The target is a bacterial protein of the PqqD family, or possibly one domain of it. Its binding site spans a valine-rich set of strands and a neighbouring helical surface around Val41 and Phe81, with charged residues at the margins.

Target sequence: MVEATDPEKVQLCSRLRHRTVGDEGVLVHLQNGRVLVVNEVANYCVQALDRQPMTVAELADLVAREFAVEAAQARVDVTAFLEQMRAEQAIESVADANDVRS

Starting minibinder: QSRNLSPEERERRRKRAKEFSEALKKGEPFDVLQAPKNFSPEAFGRIVEKRIKEAKDKGGFFPNYGEKLKEALKIYAEAIKEQ

A model of the two together, with the target as the first chain:
């Protein structure tokens, strides 16, 4: 049995700030000083994660619906986007944030 | 759906999603700027002004680029006051 079925939720790092500008956005990571200039789809993802933690599948479904694109394409894109966000320390896994403190 | 989006707005959103997908394939889903290590608002402001002047040729990829960087300065200045 594959344990990979546990839905991992991600959340914005607590030190990440964001603002919508027009239909796009800007993110400021107060800990590492990185400023990320993002487009409309990326900003939508950030707004969704700001409301609640989500799995990749949940976020991709929202994106596919909002931007009227194929679910499979949205899953590929959101997965890649979240990998880039994690590399910038802009998101974290909820389980890791809660469990790994000792 | 509950939005009552026009067909034109739906097509515009599809186009934005295609642009996003293409940027991800290039490994460039967003532009990145580094604030100074000491978090000096004065030094960061100079970096932002320089980047805005340089970005006039790049504005087509990220509309409102200068405005976004000005908002980043405000966020940064607010955070320093709140410490």
């Amino acid at each position: 049995m594959v344990e990979a079925t546990d839905p991992e939720k991600v959340q914005l790092c607590s030190r990440l700030r964001h603002r919508t500008v027009g239909d796009e956005g800007v993110l400021v990571h107060l800990q590492n000083g990185r400023v990320l200039v993002v487009n409309e789809v990326a900003n939508y993802c950030v707004q969704a994660l700001d409301r609640q933690p989500m799995t990749v599948a949940e976020l991709a479904d929202l994106v596919a619906r909002e931007f009227a694109v194929e679910a499979a394409q949205a899953r590929v894109d959101v997965t890649a986007f979240l990998e880039q966000m994690r590399a910038e320390q802009a998101i974290e896994s909820v389980a890791d944030a809660n469990d790994v403190r000792s | 759906q509950s939005r009552n989006l026009s067909p034109e707005e739906r097509e515009r959103r599809r186009k934005r999603a295609k642009e996003f997908s293409e940027a991800l394939k290039k490994g460039e889903p967003f532009d990145v700027l580094q604030a100074p290590k000491n978090f000096s608002p004065e030094a960061f402001g100079r970096i932002v002004e320089k980047r805005i002047k340089e970005a006039k040729d790049k504005g087509g990829f990220f509309p409102n680029y200068g405005e976004k960087l000005k908002e980043a300065l405000k966020i940064y200045a607010e955070a320093i006051k709140e410490q």

The binder set its first helix against the target's helices, paired a short strand with the target's Val35 and Val37, and laid its third helix across the valines. All structures and effects described here were computed, and none was confirmed by experiment.

The first mutant combined Val32→Trp in the binder's strand with Glu71→Val in its third helix. Val32 had rested on the target's Arg34 and Leu36, and Glu71 on its Val21. What the pair produced was weaker predicted binding. Val71 reached more of the target, adding Arg19 and Val26, but Trp32 lost Leu36. The indole may have fitted poorly, although either substitution could have been responsible.

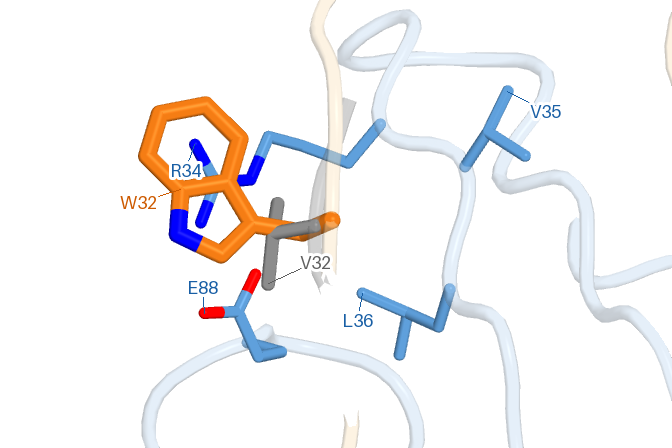
Val32→Trp beside the target's Arg34, Val35, Leu36 and Glu88, with the old side chain gray, the new one orange and the target's residues blue. The close-ups each come from a single predicted structure, whose polar contacts are dashed; only those that persist from model to model count as bonds in the text.

Lys68→Gln altered a third-helix residue that lay among the target's Val21, Gly25, Val26 and Val37, formed a salt bridge with Glu24 and hydrogen-bonded to the Val38 backbone. In a word, the prediction was better, and this mutant became the current lead. Gln68 gave up the salt bridge but bonded to the backbones of both Gly25 and Val38, while the binder's Asn64 took up hydrogen bonds with Glu24. A neutral amide, able to donate and accept, probably suited this valine-lined spot better than a charge.

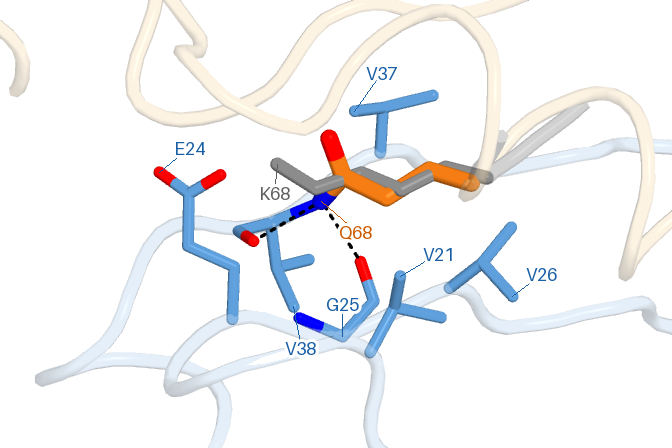
Lys68→Gln among the target's Val21, Glu24, Gly25, Val26, Val37 and Val38.

Ala35→Ile came together with Gly66→Pro. Ala35, just past the binder's strand, had touched the target's Gly33 and shared a backbone hydrogen bond with it, while Gly66, early in the third helix, had no lasting contact. This variant was predicted to bind better and became the current lead, keeping Gln68. Ile35 preserved the backbone bond and also reached the target's Val35, while Pro66 stayed clear of the target. Added hydrophobic contact or a stiffer helix start could explain the gain, but the two were not separated.

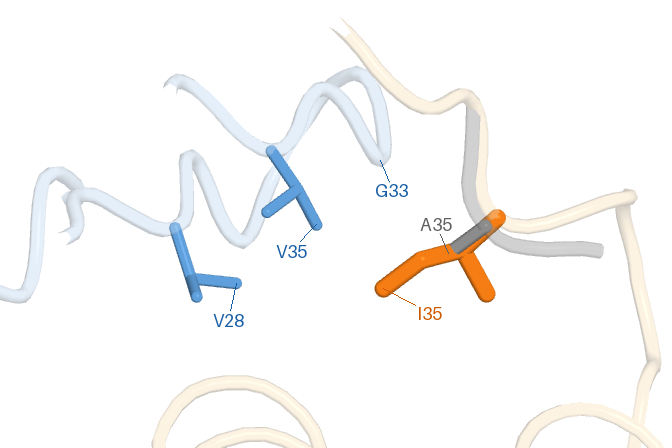
Ala35→Ile near the target's Val28, Gly33 and Val35.

Asp31→Leu changed a binder strand residue whose backbone paired with the target's Val37. What it did to modelled binding was weaken it. Leu31 kept the pairing but found nothing to pack against, and the binder's Glu71 lost touch with the target's Arg19 and Val26. The contacts offered no clear cause.

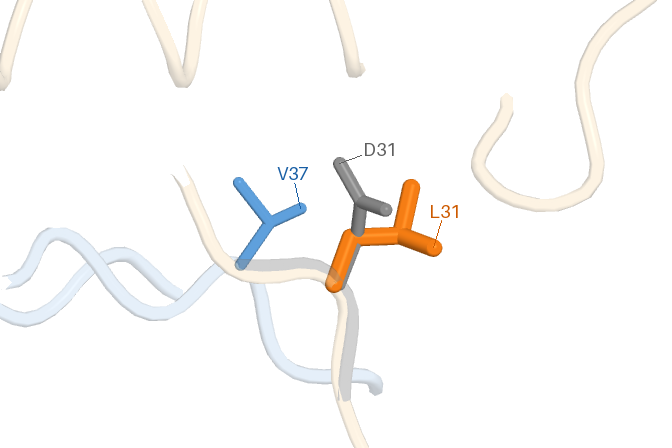
Asp31→Leu opposite the target's Val37.

Gln68→Tyr replaced the binder's amide that bonded to the target's Gly25 and Val38 backbones. The predicted binding outlook was strongly negative. Tyr68 lay against the target's Val21, Val26 and Val37 and hydrogen-bonded to Glu24, but both backbone bonds vanished, and the binder's Phe62, Pro63 and Asn64 each lost a contact. The ring probably crowded that loop while leaving the target's backbone groups unpartnered.

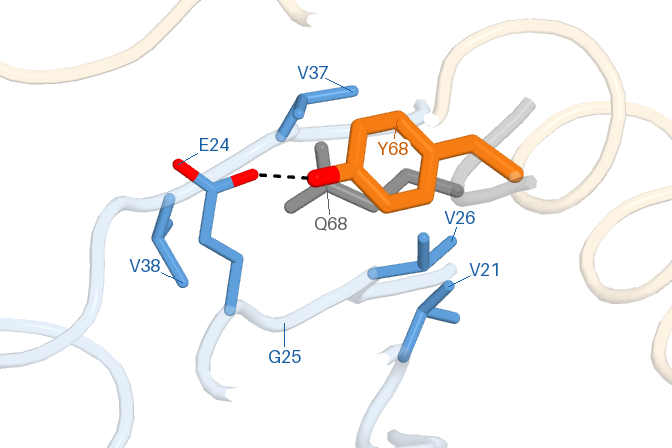
Gln68→Tyr among the target's Val21, Glu24, Gly25, Val26, Val37 and Val38.

The next mutant carried Arg12→Glu and Phe62→Leu. Arg12, in the binder's first helix, had formed salt bridges with the target's Asp23 and Glu40, and the loop residue Phe62 had covered its Val37, Val38 and Asn39. What these produced was essentially unaltered predicted binding, so the current lead stood. Glu12 lost both bridges, but the binder's Arg13 picked up Glu40, perhaps compensating. Leu62 kept all three of the ring's partners and added Glu24, suggesting that an aliphatic side chain could serve here.

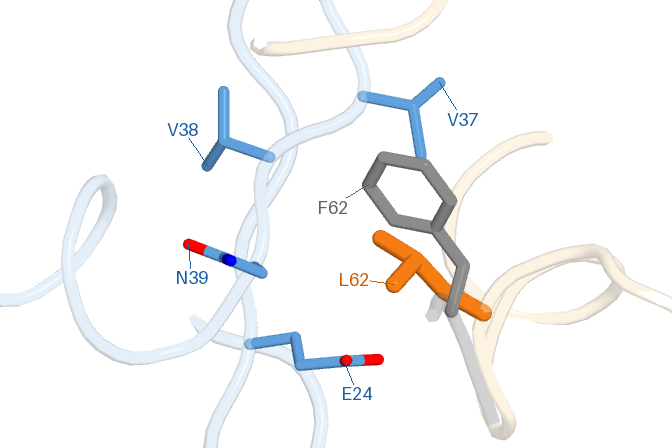
Phe62→Leu beside the target's Glu24, Val37, Val38 and Asn39.

Gln68→Trp again replaced the binder's glutamine, which sat on the target's Val21 and Val37 between its two backbone partners. The prediction could be summed up as far worse. Trp68 touched the target's Val21, Val26 and Val37 but made no hydrogen bonds to it, and the binder's Tyr65 came away from Val37. As with tyrosine, hydrophobic bulk apparently could not substitute for well-placed polar bonds.

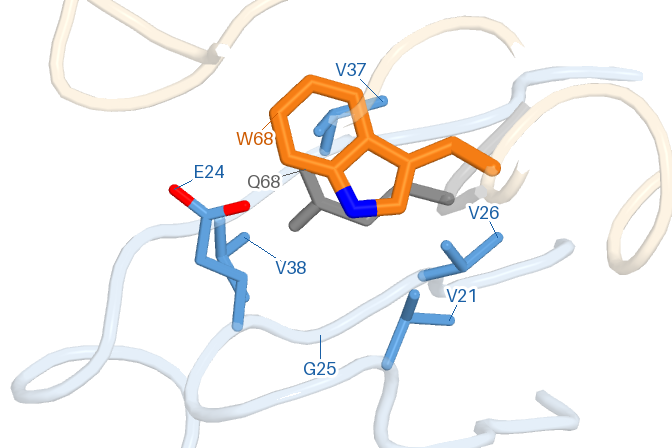
Gln68→Trp among the target's Val21, Glu24, Gly25, Val26, Val37 and Val38.

Leu33→Ile and Ile35→Leu exchanged isomers in and just beyond the binder's strand. Leu33 had paired with the backbone of the target's Val35, and Ile35 had leaned on that valine and on Gly33. This variant was predicted to bind much worse. Both backbone bonds survived, but Leu35 no longer reached the target's Val35. Side-chain branching may have mattered, although one lost contact hardly explained so large a drop, and neither substitution was tried alone.

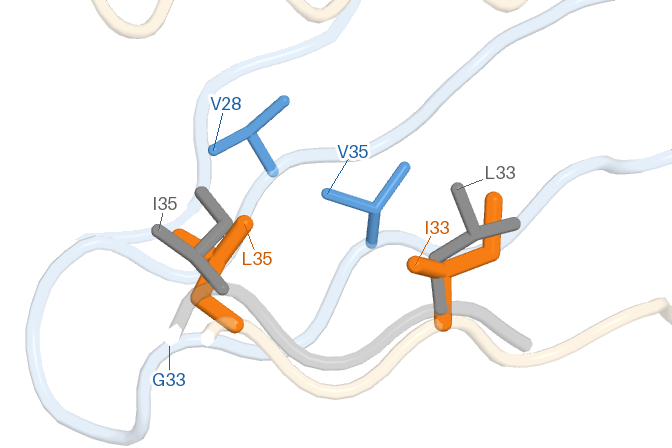
Leu33→Ile and Ile35→Leu near the target's Val28, Gly33 and Val35.

Phe30→Leu was combined with Leu33→Gly. The binder's Phe30, in the loop before its strand, had nestled among the target's Leu36, Val38, Phe81, Gln84 and Glu88, while its Leu33 paired with the target's Val35. Their effect on modelled binding was to weaken it sharply. The new leucine lost all of that packing and made a backbone bond to the target's Val37, which the binder's Asp31 no longer held. The glycine kept its pairing. An emptied pocket and a more flexible strand were both plausible causes.

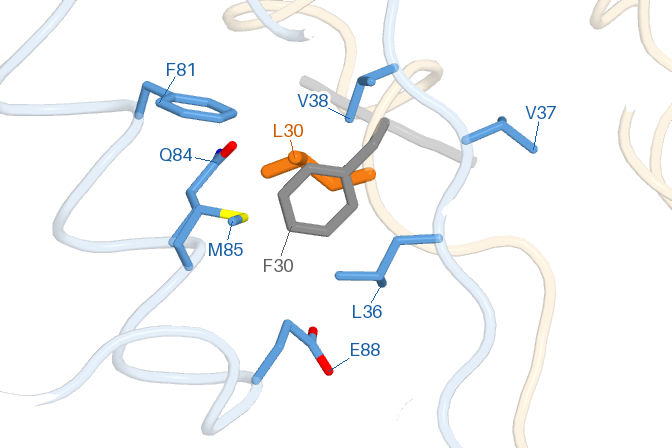
Phe30→Leu with the target's Leu36, Val37, Val38, Phe81, Gln84, Met85 and Glu88.

Arg16→Tyr and Phe20→Val both fell in the binder's first helix. Arg16 had only grazed the target's Asn39, Glu40 and Val41, whereas Phe20 sat on its Val41, Ala42 and Phe81. The computed outlook for binding was strongly negative. Tyr16 settled against the target's Glu40, but Val20 touched only Asn39, and the binder's Leu24 lost the target's Ala80. Valine was probably too short for the hydrophobic patch, though the tyrosine may also have contributed.

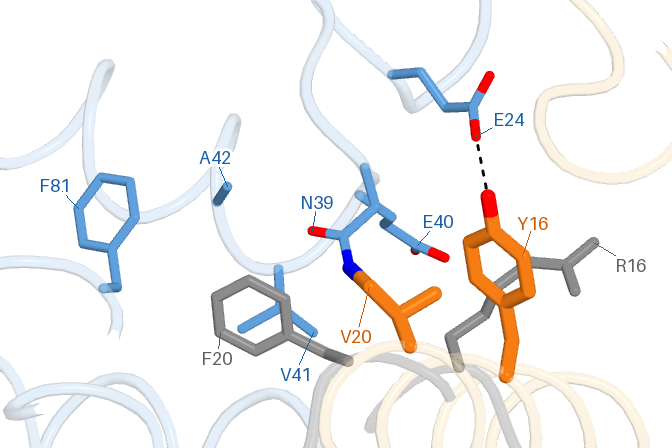
Arg16→Tyr and Phe20→Val near the target's Glu24, Asn39, Glu40, Val41, Ala42 and Phe81.

Arg10→Lys changed a residue in the binder's first helix that touched the target's Ala68. What it produced was much the same predicted binding, and it was not carried forward. Lys10 kept the positive charge but had no lasting contact, suggesting that this peripheral touch contributed little.

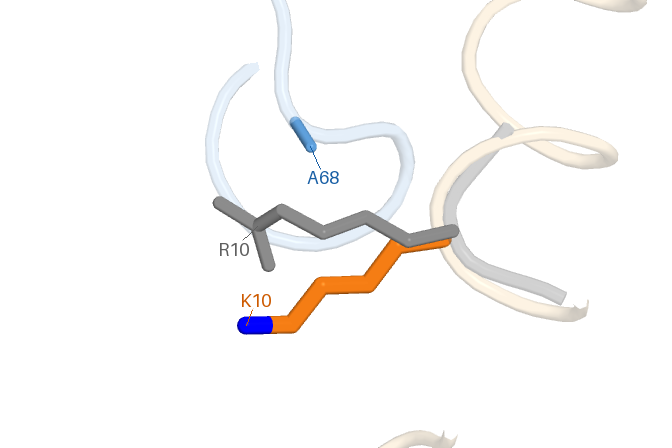
Arg10→Lys beside the target's Ala68.

Phe61→Tyr added a hydroxyl to a binder loop residue resting on the target's Asn39. In a word, the prediction was neutral, and the current lead was retained. Tyr61 kept the contact and gained a hydrogen bond to the same asparagine. Such a bond may do little more than replace one with water.

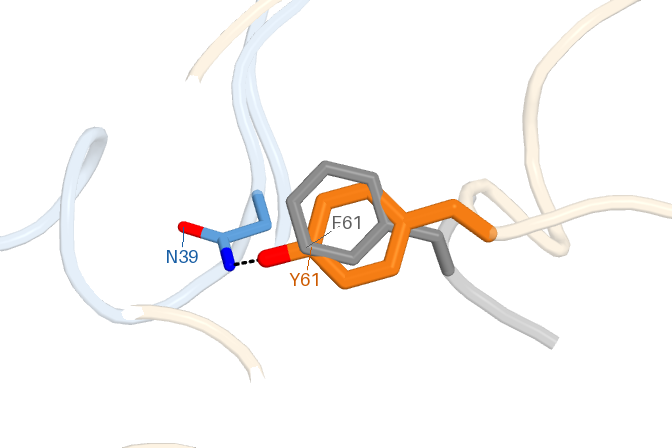
Phe61→Tyr beside the target's Asn39.

Phe30→Trp enlarged the binder's ring in the pocket formed by the target's Leu36, Val38, Phe81, Gln84 and Glu88. This variant was predicted to bind about as well and was not adopted. Trp30 kept all of those partners and added Met85. The pocket apparently had room for either aromatic without rewarding the larger one.

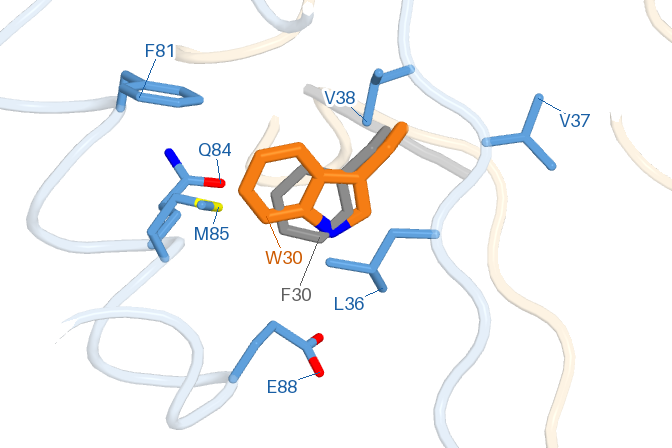
Phe30→Trp with the target's Leu36, Val37, Val38, Phe81, Gln84, Met85 and Glu88.

Arg14→Val and Asn64→Ile replaced two polar binder residues. Arg14, in the first helix, had touched the target's Ala68 and bonded to its backbone, and Asn64, in the loop before the third helix, had bonded to the target's Glu24. What they did to predicted binding was weaken it greatly. Val14 merely brushed the target's Phe67 and Ala68, and Ile64 made no lasting contact. The binder's Gln68 also traded both backbone bonds for one to Glu24. Disruption of this polar network was a likely cause, but the loss could not be assigned to either substitution.

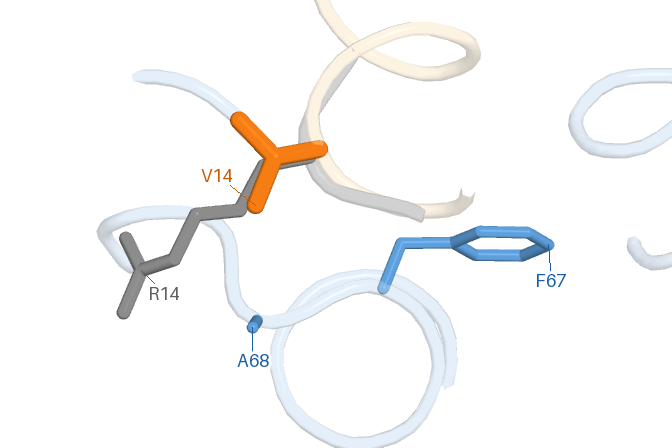
Arg14→Val near the target's Phe67 and Ala68.

Glu28→Asn was paired with Asp31→Gly. The binder's Glu28 lay in a loop without a regular target partner, and its Asp31 paired with the backbone of the target's Val37. The modelled binding outlook was negative. Asn28 remained out of contact and Gly31 kept the pairing, but the binder's Val32 lost the target's Arg34. Since leucine had also fared worse at position 31, aspartate may have had a structural role that the contacts did not reveal.

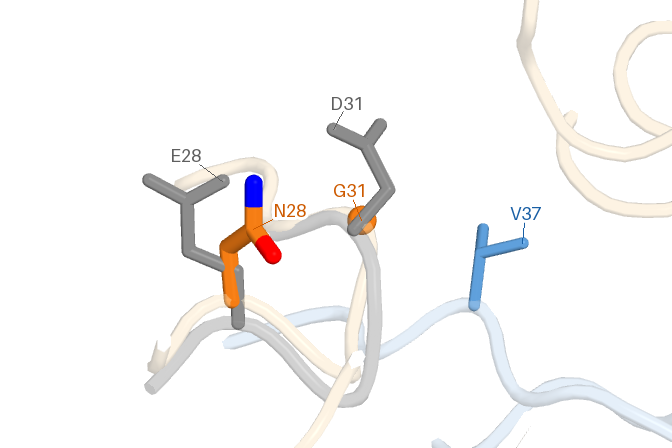
Glu28→Asn and Asp31→Gly, with the target's Val37.

Val32→Arg was tried with Gln68→Tyr. The binder's Val32 had lain on the target's Arg34 and Leu36, and its Gln68 had bonded to the target's Gly25 and Val38 backbones. What this combination produced was far weaker predicted binding. Arg32 kept Leu36 and formed a salt bridge with the target's Glu88, but Tyr68 again lacked the backbone bonds, and the binder's Asn64 let go of Glu24. Tyrosine alone had already caused a large drop, so the arginine's own effect remained uncertain.

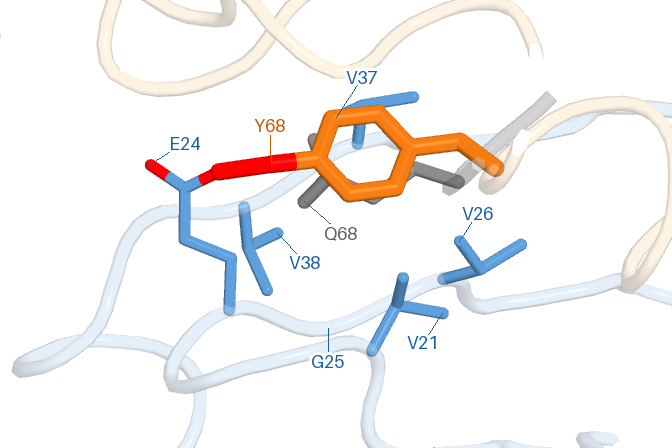
Gln68→Tyr among the target's Val21, Glu24, Gly25, Val26, Val37 and Val38.

The best design overall carried Ala35→Ile, Gly66→Pro and Lys68→Gln. It was predicted to bind better than the starting design, with a confidently modelled interface.

Final sequence: QSRNLSPEERERRRKRAKEFSEALKKGEPFDVLQIPKNFSPEAFGRIVEKRIKEAKDKGGFFPNYPEQLKEALKIYAEAIKEQ

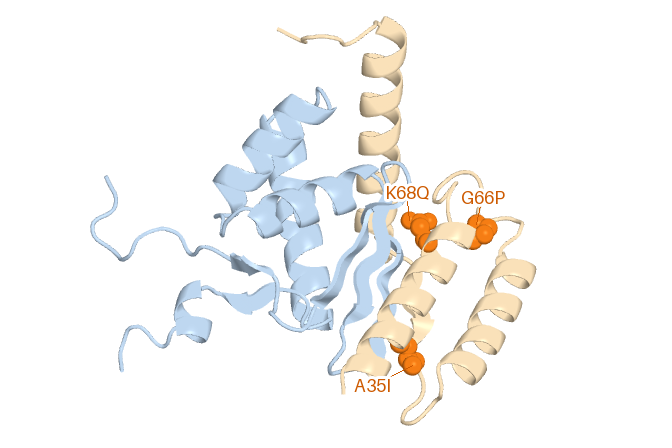
The whole final complex, with the target pale blue, the binder pale orange and the side chains that differ from the start as orange spheres.

For this target, the predictions favored a binder whose positions 31, 33 and 35 paired with the backbone of the target's Val37, Val35 and Gly33, flanked by hydrophobic anchors. These were phenylalanine or tryptophan at binder position 30, in the pocket by the target's Leu36 and Phe81, and probably phenylalanine at 20, over its Val41 and Ala42. The clearest preference was for glutamine at binder position 68, bonding to the target's Gly25 and Val38 backbones, with Asn64 holding the target's Glu24 nearby.

Within the binder, the predictions also favored keeping Asp31 and, on evidence from paired substitutions, Arg14, Val32, Leu33, Ile35 and Pro66. Positions 10, 12, 61 and 62 tolerated the changes tried. They argued against aromatic rings at 68, against leucine at 31 and, less certainly, against shrinking the aromatic anchors or putting glycine in the strand.